# Tuning an antibody Fv against a bacterial L-dopachrome isomerase

The target is a bacterial L-dopachrome isomerase.

Target sequence: MPLMRVETNLELTAEQEKEKNAIFSTAVAEMLQKEEKWVMSLVESGRTLSFGGSVEPAAFVELKSIGLRETSCAPLSAQICALLHRELNIPADRVYIEFKDAERGFFGWNGGTFA

The binder was an antibody Fv.

Starting sequence: VH: QVQLPESGPRLVKPSETLSLTCSVSGESISNSAHSWTWIRQHPGKGLEWIGNIHSMGTTRYSPSLKTRLTISIDTSKNQFYLRLNSATAADTAVYYCARFGYTFTAGKGGEYLDVVWGQGTTVTVSS VL: DIVMTQSPLSLPVTPGEPASISCRSSQSVQDSDDVNVLDWYLQKPGQSPQLLIYLASNRASGVPDRFSGSGSGTYFTLKISRVEAEDVGVYYCMQDLRYPFTFGQGTKVEIK

The predicted pose of the binder on its target:
């Protein structure tokens, strides 16, 4: 069920996007303790994106999952920031993360919901 | 061994600021998975959560105290702090610092909660 | 705010006998994956609180297996299968699903 979307102003080649996306997919599975077969990962580079009026490296991240508690968000934010710093060299203070807790009945898959 | 001794004045006059320090030993306060927490216990009463701070400086406060409360952190001193302005007799309590640890452990099958408490310090607000 | 209500508030016990404490919340303490974010603490006389049970039913490290937690949603129970003298103190339930985190008013367990 987890979905992580990363949008960045960094310019990555298609091969680099594939490589980073695979790393992020595995990382999300580990961070949330969920099987990777349920993880959807998306990397979108080359975005027109600024933060604080600056076009220096930055990212917006959305992490959506069933069972995502507010008390987990600060630790997850730290792990996501560490991941983006290691893999993309984006500093933590230039990353916004939106966490979305998904209700089972509003999260669809395979023609149904997770309800 | 992680220890969280509390320190600060034991007597505070009404309208003055109640200020406490939690000194963290045995681990770094910079661990981003940890929530550095203040909890108090009024005389003969139960526990009340006051607020917390994370290493990046993000805070959450009890709504009843929010207008008077500041929690801050100094990672270079391995300390975090409580400031409660405009103290009244109702603020008389034992004050605890605590560390809440929410961790995911590979191969352990899920999330774990680990909590370490300080020994507590009594603060009396009296003229 | 989620109000946590414990019963009983005072529980005199005989060593070797079972004991049970209930905790009721004003709102569900389940997350969206139906995990119960409800913890139990013991504060022994003159000591700081210590974690006994987290997420309704998991024993913290070093906690004897005579302690067990159960329940779901808005009603939870802590059981001590065979009370020992060292089990005296005040027991608190706590929810840490939603800010502000809140405790029950406490249950004082003492040997009669």
């Amino acid at each position: 069920m987890p979905l992580m979307r990363v949008e960045t102003n960094l310019e990555l080649t298609a091969e680099q996007e594939k490589e980073k996306n695979a790393i992020f997919s595995t990382a999300v599975a580990e961070m949330l303790q969920k099987e990777e077969k349920w993880v959807m990962s998306l990397v979108e580079s080359g975005r027109t994106l600024s933060f604080g009026g600056s076009v220096e490296p930055a990212a917006f991240v959305e992490l959506k999952s069933i069972g995502l508690r507010e008390t987990s968000c600060a630790p997850l934010s730290a792990q996501i920031c560490a991941l983006l710093h290691r893999e993309l060299n984006i500093p933590a203070d230039r990353v916004y993360i939106e966490f979305k807790d998904a209700e089972r009945g509003f999260f669809g898959w395979n023609g149904g919901t997770f309800a | 061994q992680v220890q969280l001794p509390e320190s600060g004045p034991r007597l505070v006059k009404p309208s003055e600021t109640l200020s406490l320090t939690c000194s963290v030993s045995g681990e770094s306060i910079s661990n981003s998975a940890h929530s550095w927490t203040w909890i108090r216990q009024h005389p003969g009463k139960g526990l009340e959560w006051i607020g917390n701070i994370h290493s990046m400086g993000t805070t959450r406060y009890s709504p009843s105290l929010k207008t008077r409360l500041t929690i801050s952190i100094d990672t270079s001193k391995n300390q975090f702090y409580l400031r409660l302005n405009s103290a009244t007799a109702a603020d008389t309590a034992v004050y605890y610092c605590a560390r809440f640890g929410y961790t995911f452990t590979a191969g352990k099958g899920g999330e774990y909660l680990d909590v370490v408490w300080g020994q507590g310090t009594t603060v009396t607000v009296s003229s | 705010d989620i109000v946590m209500t414990q019963s009983p508030l005072s529980l005199p016990v005989t060593p070797g006998e079972p004991a049970s404490i209930s905790c009721r919340s004003s709102q569900s303490v389940q997350d969206s994956d139906d995990v119960n974010v409800l913890d139990w603490y013991l504060q022994k006389p003159g000591q700081s609180p210590q974690l006994l049970i987290y997420l309704a039913s998991n024993r913290a490290s070093g906690v004897p297996d005579r302690f067990s937690g159960s329940g779901s949603g808005t009603y939870f129970t802590l059981k001590i299968s065979r009370v020992e003298a060292e089990d005296v103190g005040v027991y608190y339930c706590m929810q840490d699903l939603r800010y502000p985190f809140t405790f029950g008013q406490g249950t004082k367990v003492e040997i009669k």

The site covered a helical stretch from Glu70 to Ala82, the preceding loop around Arg69, and neighbouring patches at Met31–Lys34 and Asp101–Arg104. H: and L: mark the binder's heavy and light chains, unprefixed residues are the target's, and numbering runs sequentially along each chain. All structures and binding effects here are model predictions, not experimental findings.

## Step 1: L:Asp31→Tyr and L:Ser32→Val

In CDR-L1, L:Asp31 formed a salt bridge with Arg69, while L:Ser32 hydrogen-bonded to Asp101 and the Gly67 backbone. On this prediction, the changes would make binding weaker. The variant could not be placed reliably, probably because tyrosine lacks the charge and valine the hydroxyl that those interactions used. The starting sequence remained the working design.

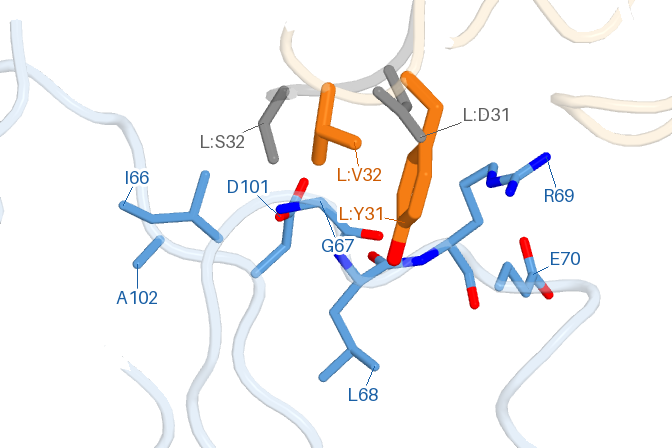
L:Asp31→Tyr and L:Ser32→Val overlaid on the earlier pose near Gly67, Arg69 and Asp101, with old side chains gray, new ones orange and target residues blue. These views use one predicted model apiece and draw its polar contacts as dashes; a bond that most other predictions lack is treated as absent in the text.

## Step 2: H:Ala33→Met and L:Ser32→Ile

H:Ala33, in CDR-H1, grazed Pro75, and L:Ser32 held the hydrogen bonds just described. The predicted effect on binding was negative, and the pair was dropped. Placement was again uncertain. Losing the serine hydroxyl was the common thread with step 1, though methionine may have contributed.

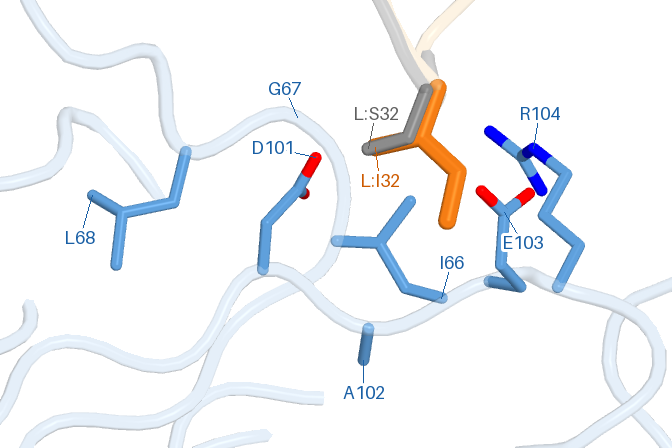
L:Ser32→Ile overlaid on the earlier pose beside Gly67, Asp101 and Ala102.

## Step 3: H:Ser32→Tyr and L:Asp96→Glu

H:Ser32 only skimmed Ala74, Pro75 and Ala78, and L:Asp96, in CDR-L3, skimmed Thr71. The variant was predicted to bind more avidly, and became the working design. The tyrosine rested against Gln79, while the glutamate's contact stayed marginal. A longer reach onto the helix plausibly helped, but neither change was tried alone.

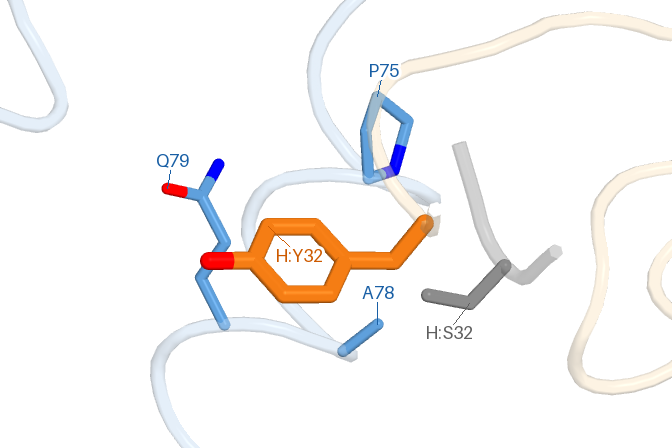
H:Ser32→Tyr beside Pro75, Ala78 and Gln79.

## Step 4: H:Thr58→Val and L:Val35→Pro

H:Thr58, in CDR-H2, lay against Ala74, and L:Val35 brushed Arg69. With these changes, the binder was expected to bind far less strongly, so neither was kept. No dependable complex emerged. Valine nearly matches threonine in shape, so I would suspect proline of distorting CDR-L1, without excluding the lost hydroxyl.

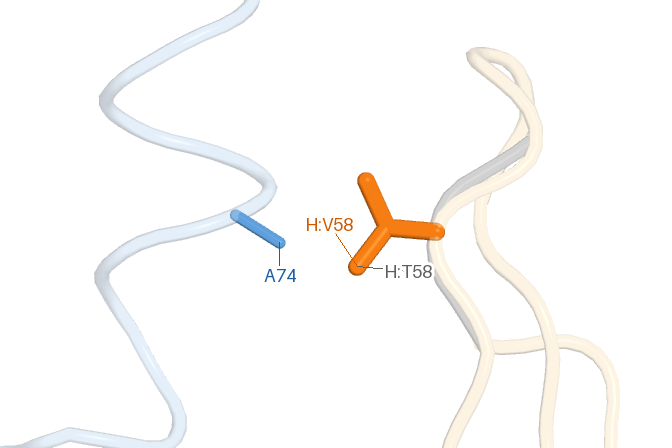
H:Thr58→Val overlaid on the earlier pose next to Ala74.

## Step 5: H:His34→Tyr and H:His54→Tyr

H:His34 had no lasting target contact, whereas H:His54 sat against Ala74 and Pro75. In the modelled complex, the pair enhanced affinity, and both joined the working design.

H:Tyr54 kept those contacts and hydrogen-bonded to the Thr71 backbone. H:Tyr32 also settled onto Pro75, and H:Met56 onto Ala74. A larger ring probably suited this patch of small nonpolar side chains. H:Tyr34 still made no steady contact, but could have helped indirectly.

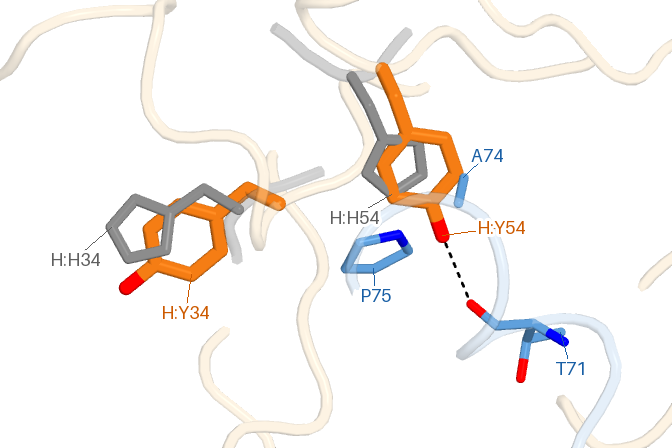
H:His54→Tyr and H:His34→Tyr shown with Thr71, Ala74 and Pro75.

## Step 6: H:Phe104→Ser and L:Tyr99→Asp

H:Phe104, in CDR-H3, leaned on Gln33, and L:Tyr99 covered Glu70 and Thr71. The variant was predicted to underperform the working design badly, and was discarded. Its position on the target was unresolved. Removing both rings likely cost buried surface, and aspartate may have been repelled by Glu70.

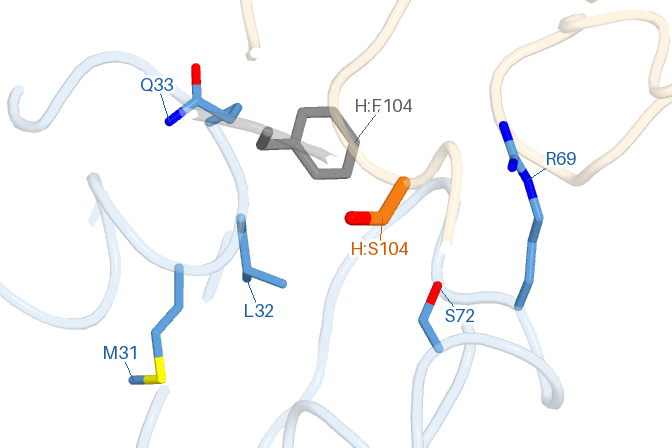
H:Phe104→Ser overlaid on the earlier pose near Leu32, Gln33 and Ser72.

## Step 7: H:Tyr102→Ser and L:Phe101→Tyr

H:Tyr102 lightly touched Arg69, and L:Phe101 rested on Thr71. On this prediction, the changes would make binding much weaker, so the working design stood.

Neither new residue held a steady contact, and the Fv shifted. H:Phe104 moved from Gln33 to Ser72 and Pro75, and the H:Thr103 backbone bonded to Arg69, but H:Tyr32 left Pro75 and H:Met56 left Ala74. Perhaps the added hydroxyl fitted poorly beside Thr71, or serine was too small to support CDR-H3.

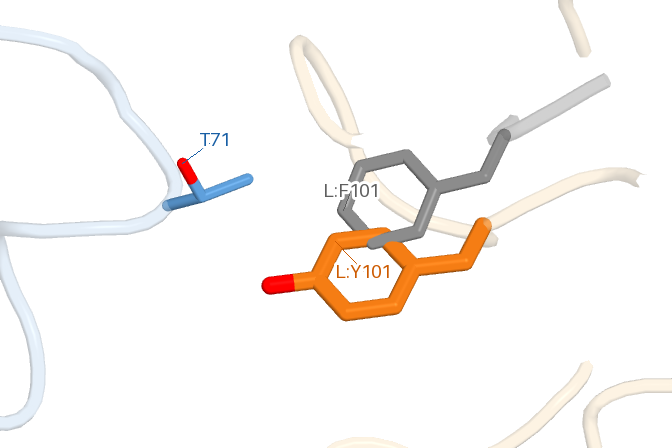
L:Phe101→Tyr shown with Thr71.

## Step 8: H:Tyr102→Trp and L:Val35→Asp

Both original residues sat at the fringe of Arg69. The computed effect on binding was negative, and neither change was retained. Tryptophan remained peripheral, while aspartate gained a salt bridge to Arg69. These contacts did not explain the loss, although an arginine already paired with acidic residues may have had little more to offer.

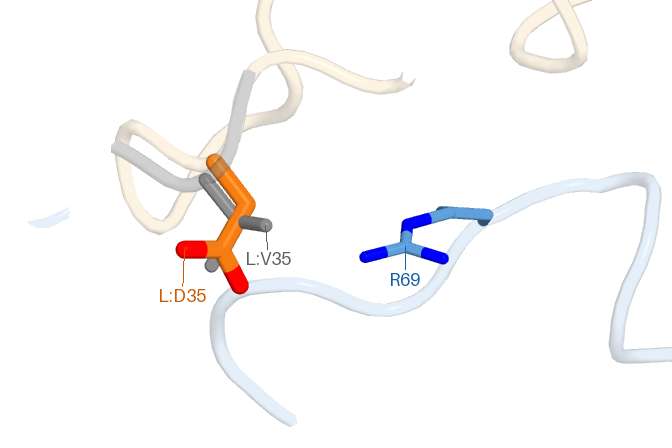
L:Val35→Asp beside Arg69.

## Step 9: H:Tyr102→Val and L:Ser32→Thr

H:Tyr102 brushed Arg69, and L:Ser32 hydrogen-bonded to Asp101 and the backbones of Gly67 and Ala102. The variant was predicted to bind about as well as the working design, which stayed in place.

Threonine kept the Gly67 and Asp101 bonds, though not the Ala102 one. Its contrast with the similarly shaped valine of step 1 suggested that the hydroxyl mattered. H:Val102 reached Pro75, and H:Phe104 traded Gln33 for Pro75 and Leu76. H:Tyr32 lost Pro75, and H:Glu111 lost its salt bridge to Arg69.

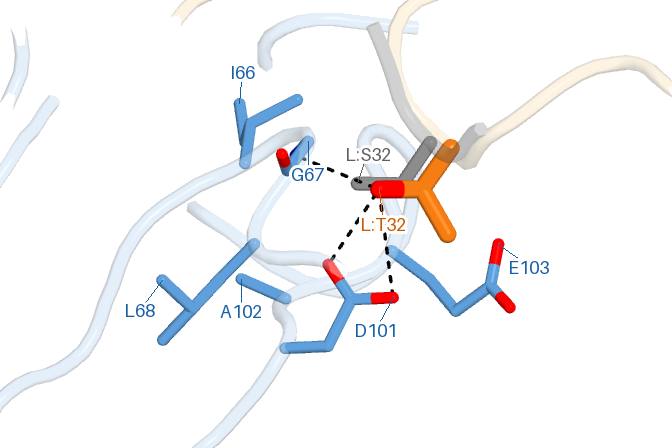
L:Ser32→Thr beside Gly67, Asp101 and Ala102.

## Step 10: H:Tyr32→Pro and H:Tyr102→Gln

H:Tyr32 spanned Pro75, Ala78 and Gln79, while H:Tyr102 just reached Arg69. So changed, the binder was expected to bind about as strongly, and the pair was not adopted.

Proline retained Ala78 and Gln79. Glutamine met Pro75 and bonded to Gln33 through its backbone. H:Phe104 gained Leu32, the H:Thr103 backbone engaged Arg69, and H:Met56 slid from Ala74 to Ala78. The H:Tyr54 hydrogen bond and H:Glu111 salt bridge disappeared, so gains and losses apparently balanced.

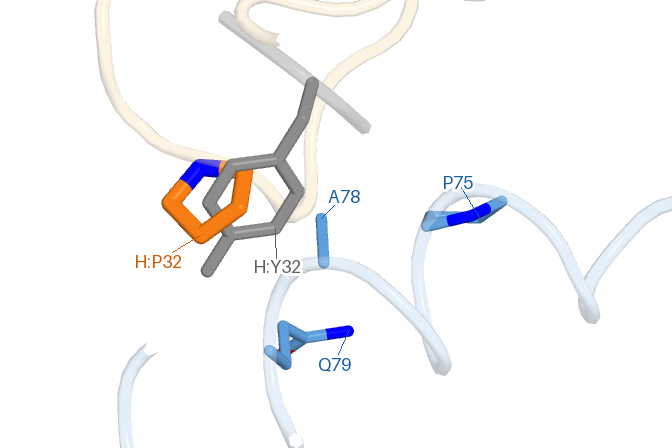
H:Tyr32→Pro beside Pro75, Ala78 and Gln79.

## Step 11: L:Val37→Gln and L:Leu97→Asn

L:Val37 pressed against Arg69, and L:Leu97 grazed Arg69 and Thr71. In the model, the pair sharply reduced affinity and was set aside. No trustworthy binding arrangement was found. Arginine has a hydrocarbon stem as well as a charged tip, and polar amides probably made poorer neighbours for that stem.

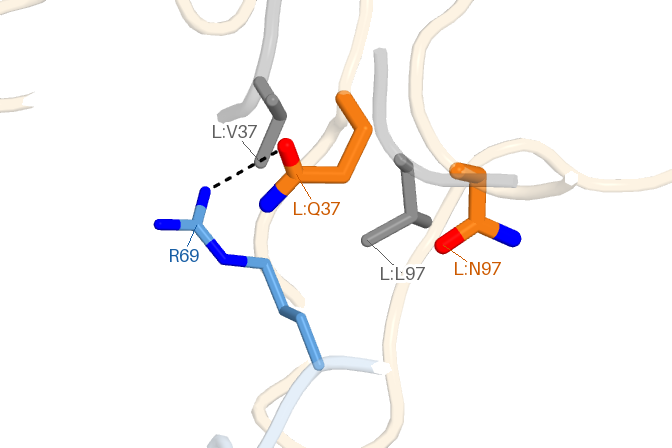
L:Val37→Gln and L:Leu97→Asn shown with Arg69.

## Step 12: L:Asp33→Ile and L:Val35→Asp

L:Asp33 lay against Ile66 and formed a salt bridge with Arg104, while L:Val35 skimmed Arg69. The variant was predicted to fall far short of the working design, and was not kept. It could not be positioned with confidence. L:Asp35 had still allowed a defined complex in step 8, which pointed toward the lost Arg104 pairing as the likelier cause.

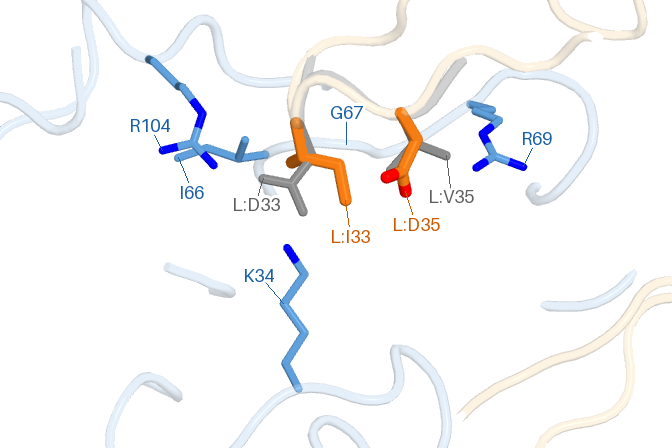
L:Asp33→Ile and L:Val35→Asp overlaid on the earlier pose near Lys34, Ile66, Arg69 and Arg104.

## Step 13: H:Tyr54→Leu and H:Phe104→Met

H:Tyr54 covered Ala74 and Pro75 and bonded to the Thr71 backbone, while H:Phe104 contacted Gln33. On this prediction, the changes would make binding much weaker, and both were rejected. The complex was poorly defined. Both replacements were hydrophobic, suggesting that ring shape, or the tyrosine hydroxyl, mattered beyond greasiness.

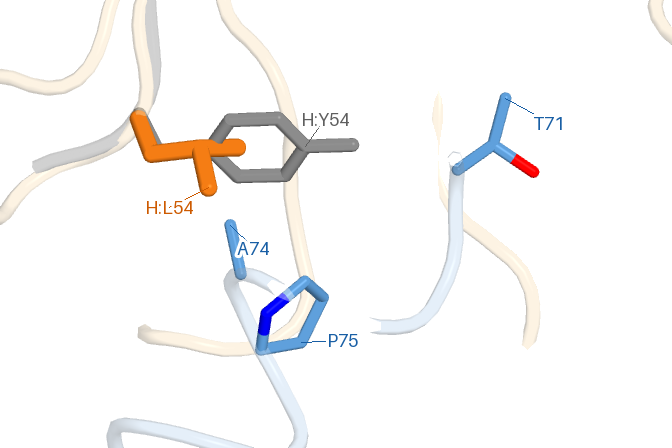
H:Tyr54→Leu overlaid on the earlier pose beside Thr71, Ala74 and Pro75.

## Step 14: H:Ala33→Phe and L:Arg98→Lys

H:Ala33 grazed Pro75, and L:Arg98 had no persistent target contact. The predicted effect on binding was positive, and the variant became the working design.

Phenylalanine only brushed Pro75 and Gln79, and lysine brushed Thr71. However, H:Tyr102 now hydrogen-bonded to the Met31 backbone and, through its own backbone, to Gln33, while H:Met56 gained Ala78. H:Tyr32 left Pro75, H:Phe104 stopped leaning on Gln33, and the H:Glu111 salt bridge went. The benefit was probably indirect, through a reseating of CDR-H3.

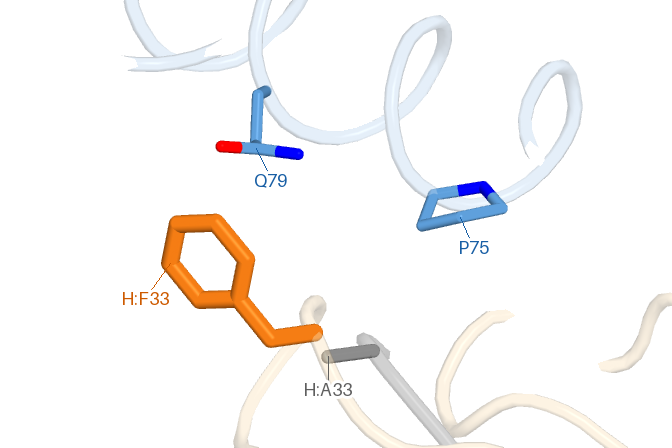
H:Ala33→Phe beside Pro75 and Gln79.

## The resulting design

The step 14 variant was the best overall, with a confidently modelled interface and far better predicted binding than the start. It carried H:Ser32→Tyr, H:Ala33→Phe, H:His34→Tyr, H:His54→Tyr, L:Asp96→Glu and L:Arg98→Lys.

Final sequence: VH: QVQLPESGPRLVKPSETLSLTCSVSGESISNYFYSWTWIRQHPGKGLEWIGNIYSMGTTRYSPSLKTRLTISIDTSKNQFYLRLNSATAADTAVYYCARFGYTFTAGKGGEYLDVVWGQGTTVTVSS VL: DIVMTQSPLSLPVTPGEPASISCRSSQSVQDSDDVNVLDWYLQKPGQSPQLLIYLASNRASGVPDRFSGSGSGTYFTLKISRVEAEDVGVYYCMQELKYPFTFGQGTKVEIK

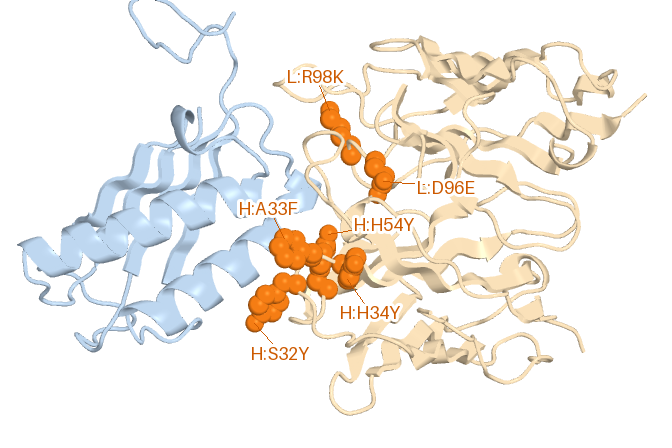
The whole final complex, with the target pale blue, the binder pale orange and side chains differing from the start as orange spheres.

## What this target wants

Since changes came in pairs, individual preferences are inferences. On the light chain, the predictions favored acidic L:Asp31 facing Arg69, acidic L:Asp33 facing Lys34 and Arg104, and a small hydroxyl residue between them for Gly67 and Asp101. They also favored nonpolar L:Val37 against Arg69, with aromatic L:Tyr99 and L:Phe101 over Thr71.

On the heavy chain, they favored aromatic coverage: H:Tyr54 on Ala74 and Pro75, H:Tyr32 on Ala78, Gln79 and Ala82, and H:Phe104 against Leu32, Arg69 and Ser72. H:Tyr102 bridged Met31 and the helix, although valine or glutamine there, like proline for H:Tyr32, appeared in variants predicted to be neutral. H:Arg60 kept its salt bridge to Glu70 and was never varied.

The predictions argued against making the polar CDR-L1 contacts hydrophobic, putting polar residues along the stem of Arg69, replacing L:Val35 with proline or aspartate, and removing the rings of H:Tyr54, H:Phe104 or L:Tyr99. Overall, they favored fuller coverage of the helix over extra salt bridges to Arg69.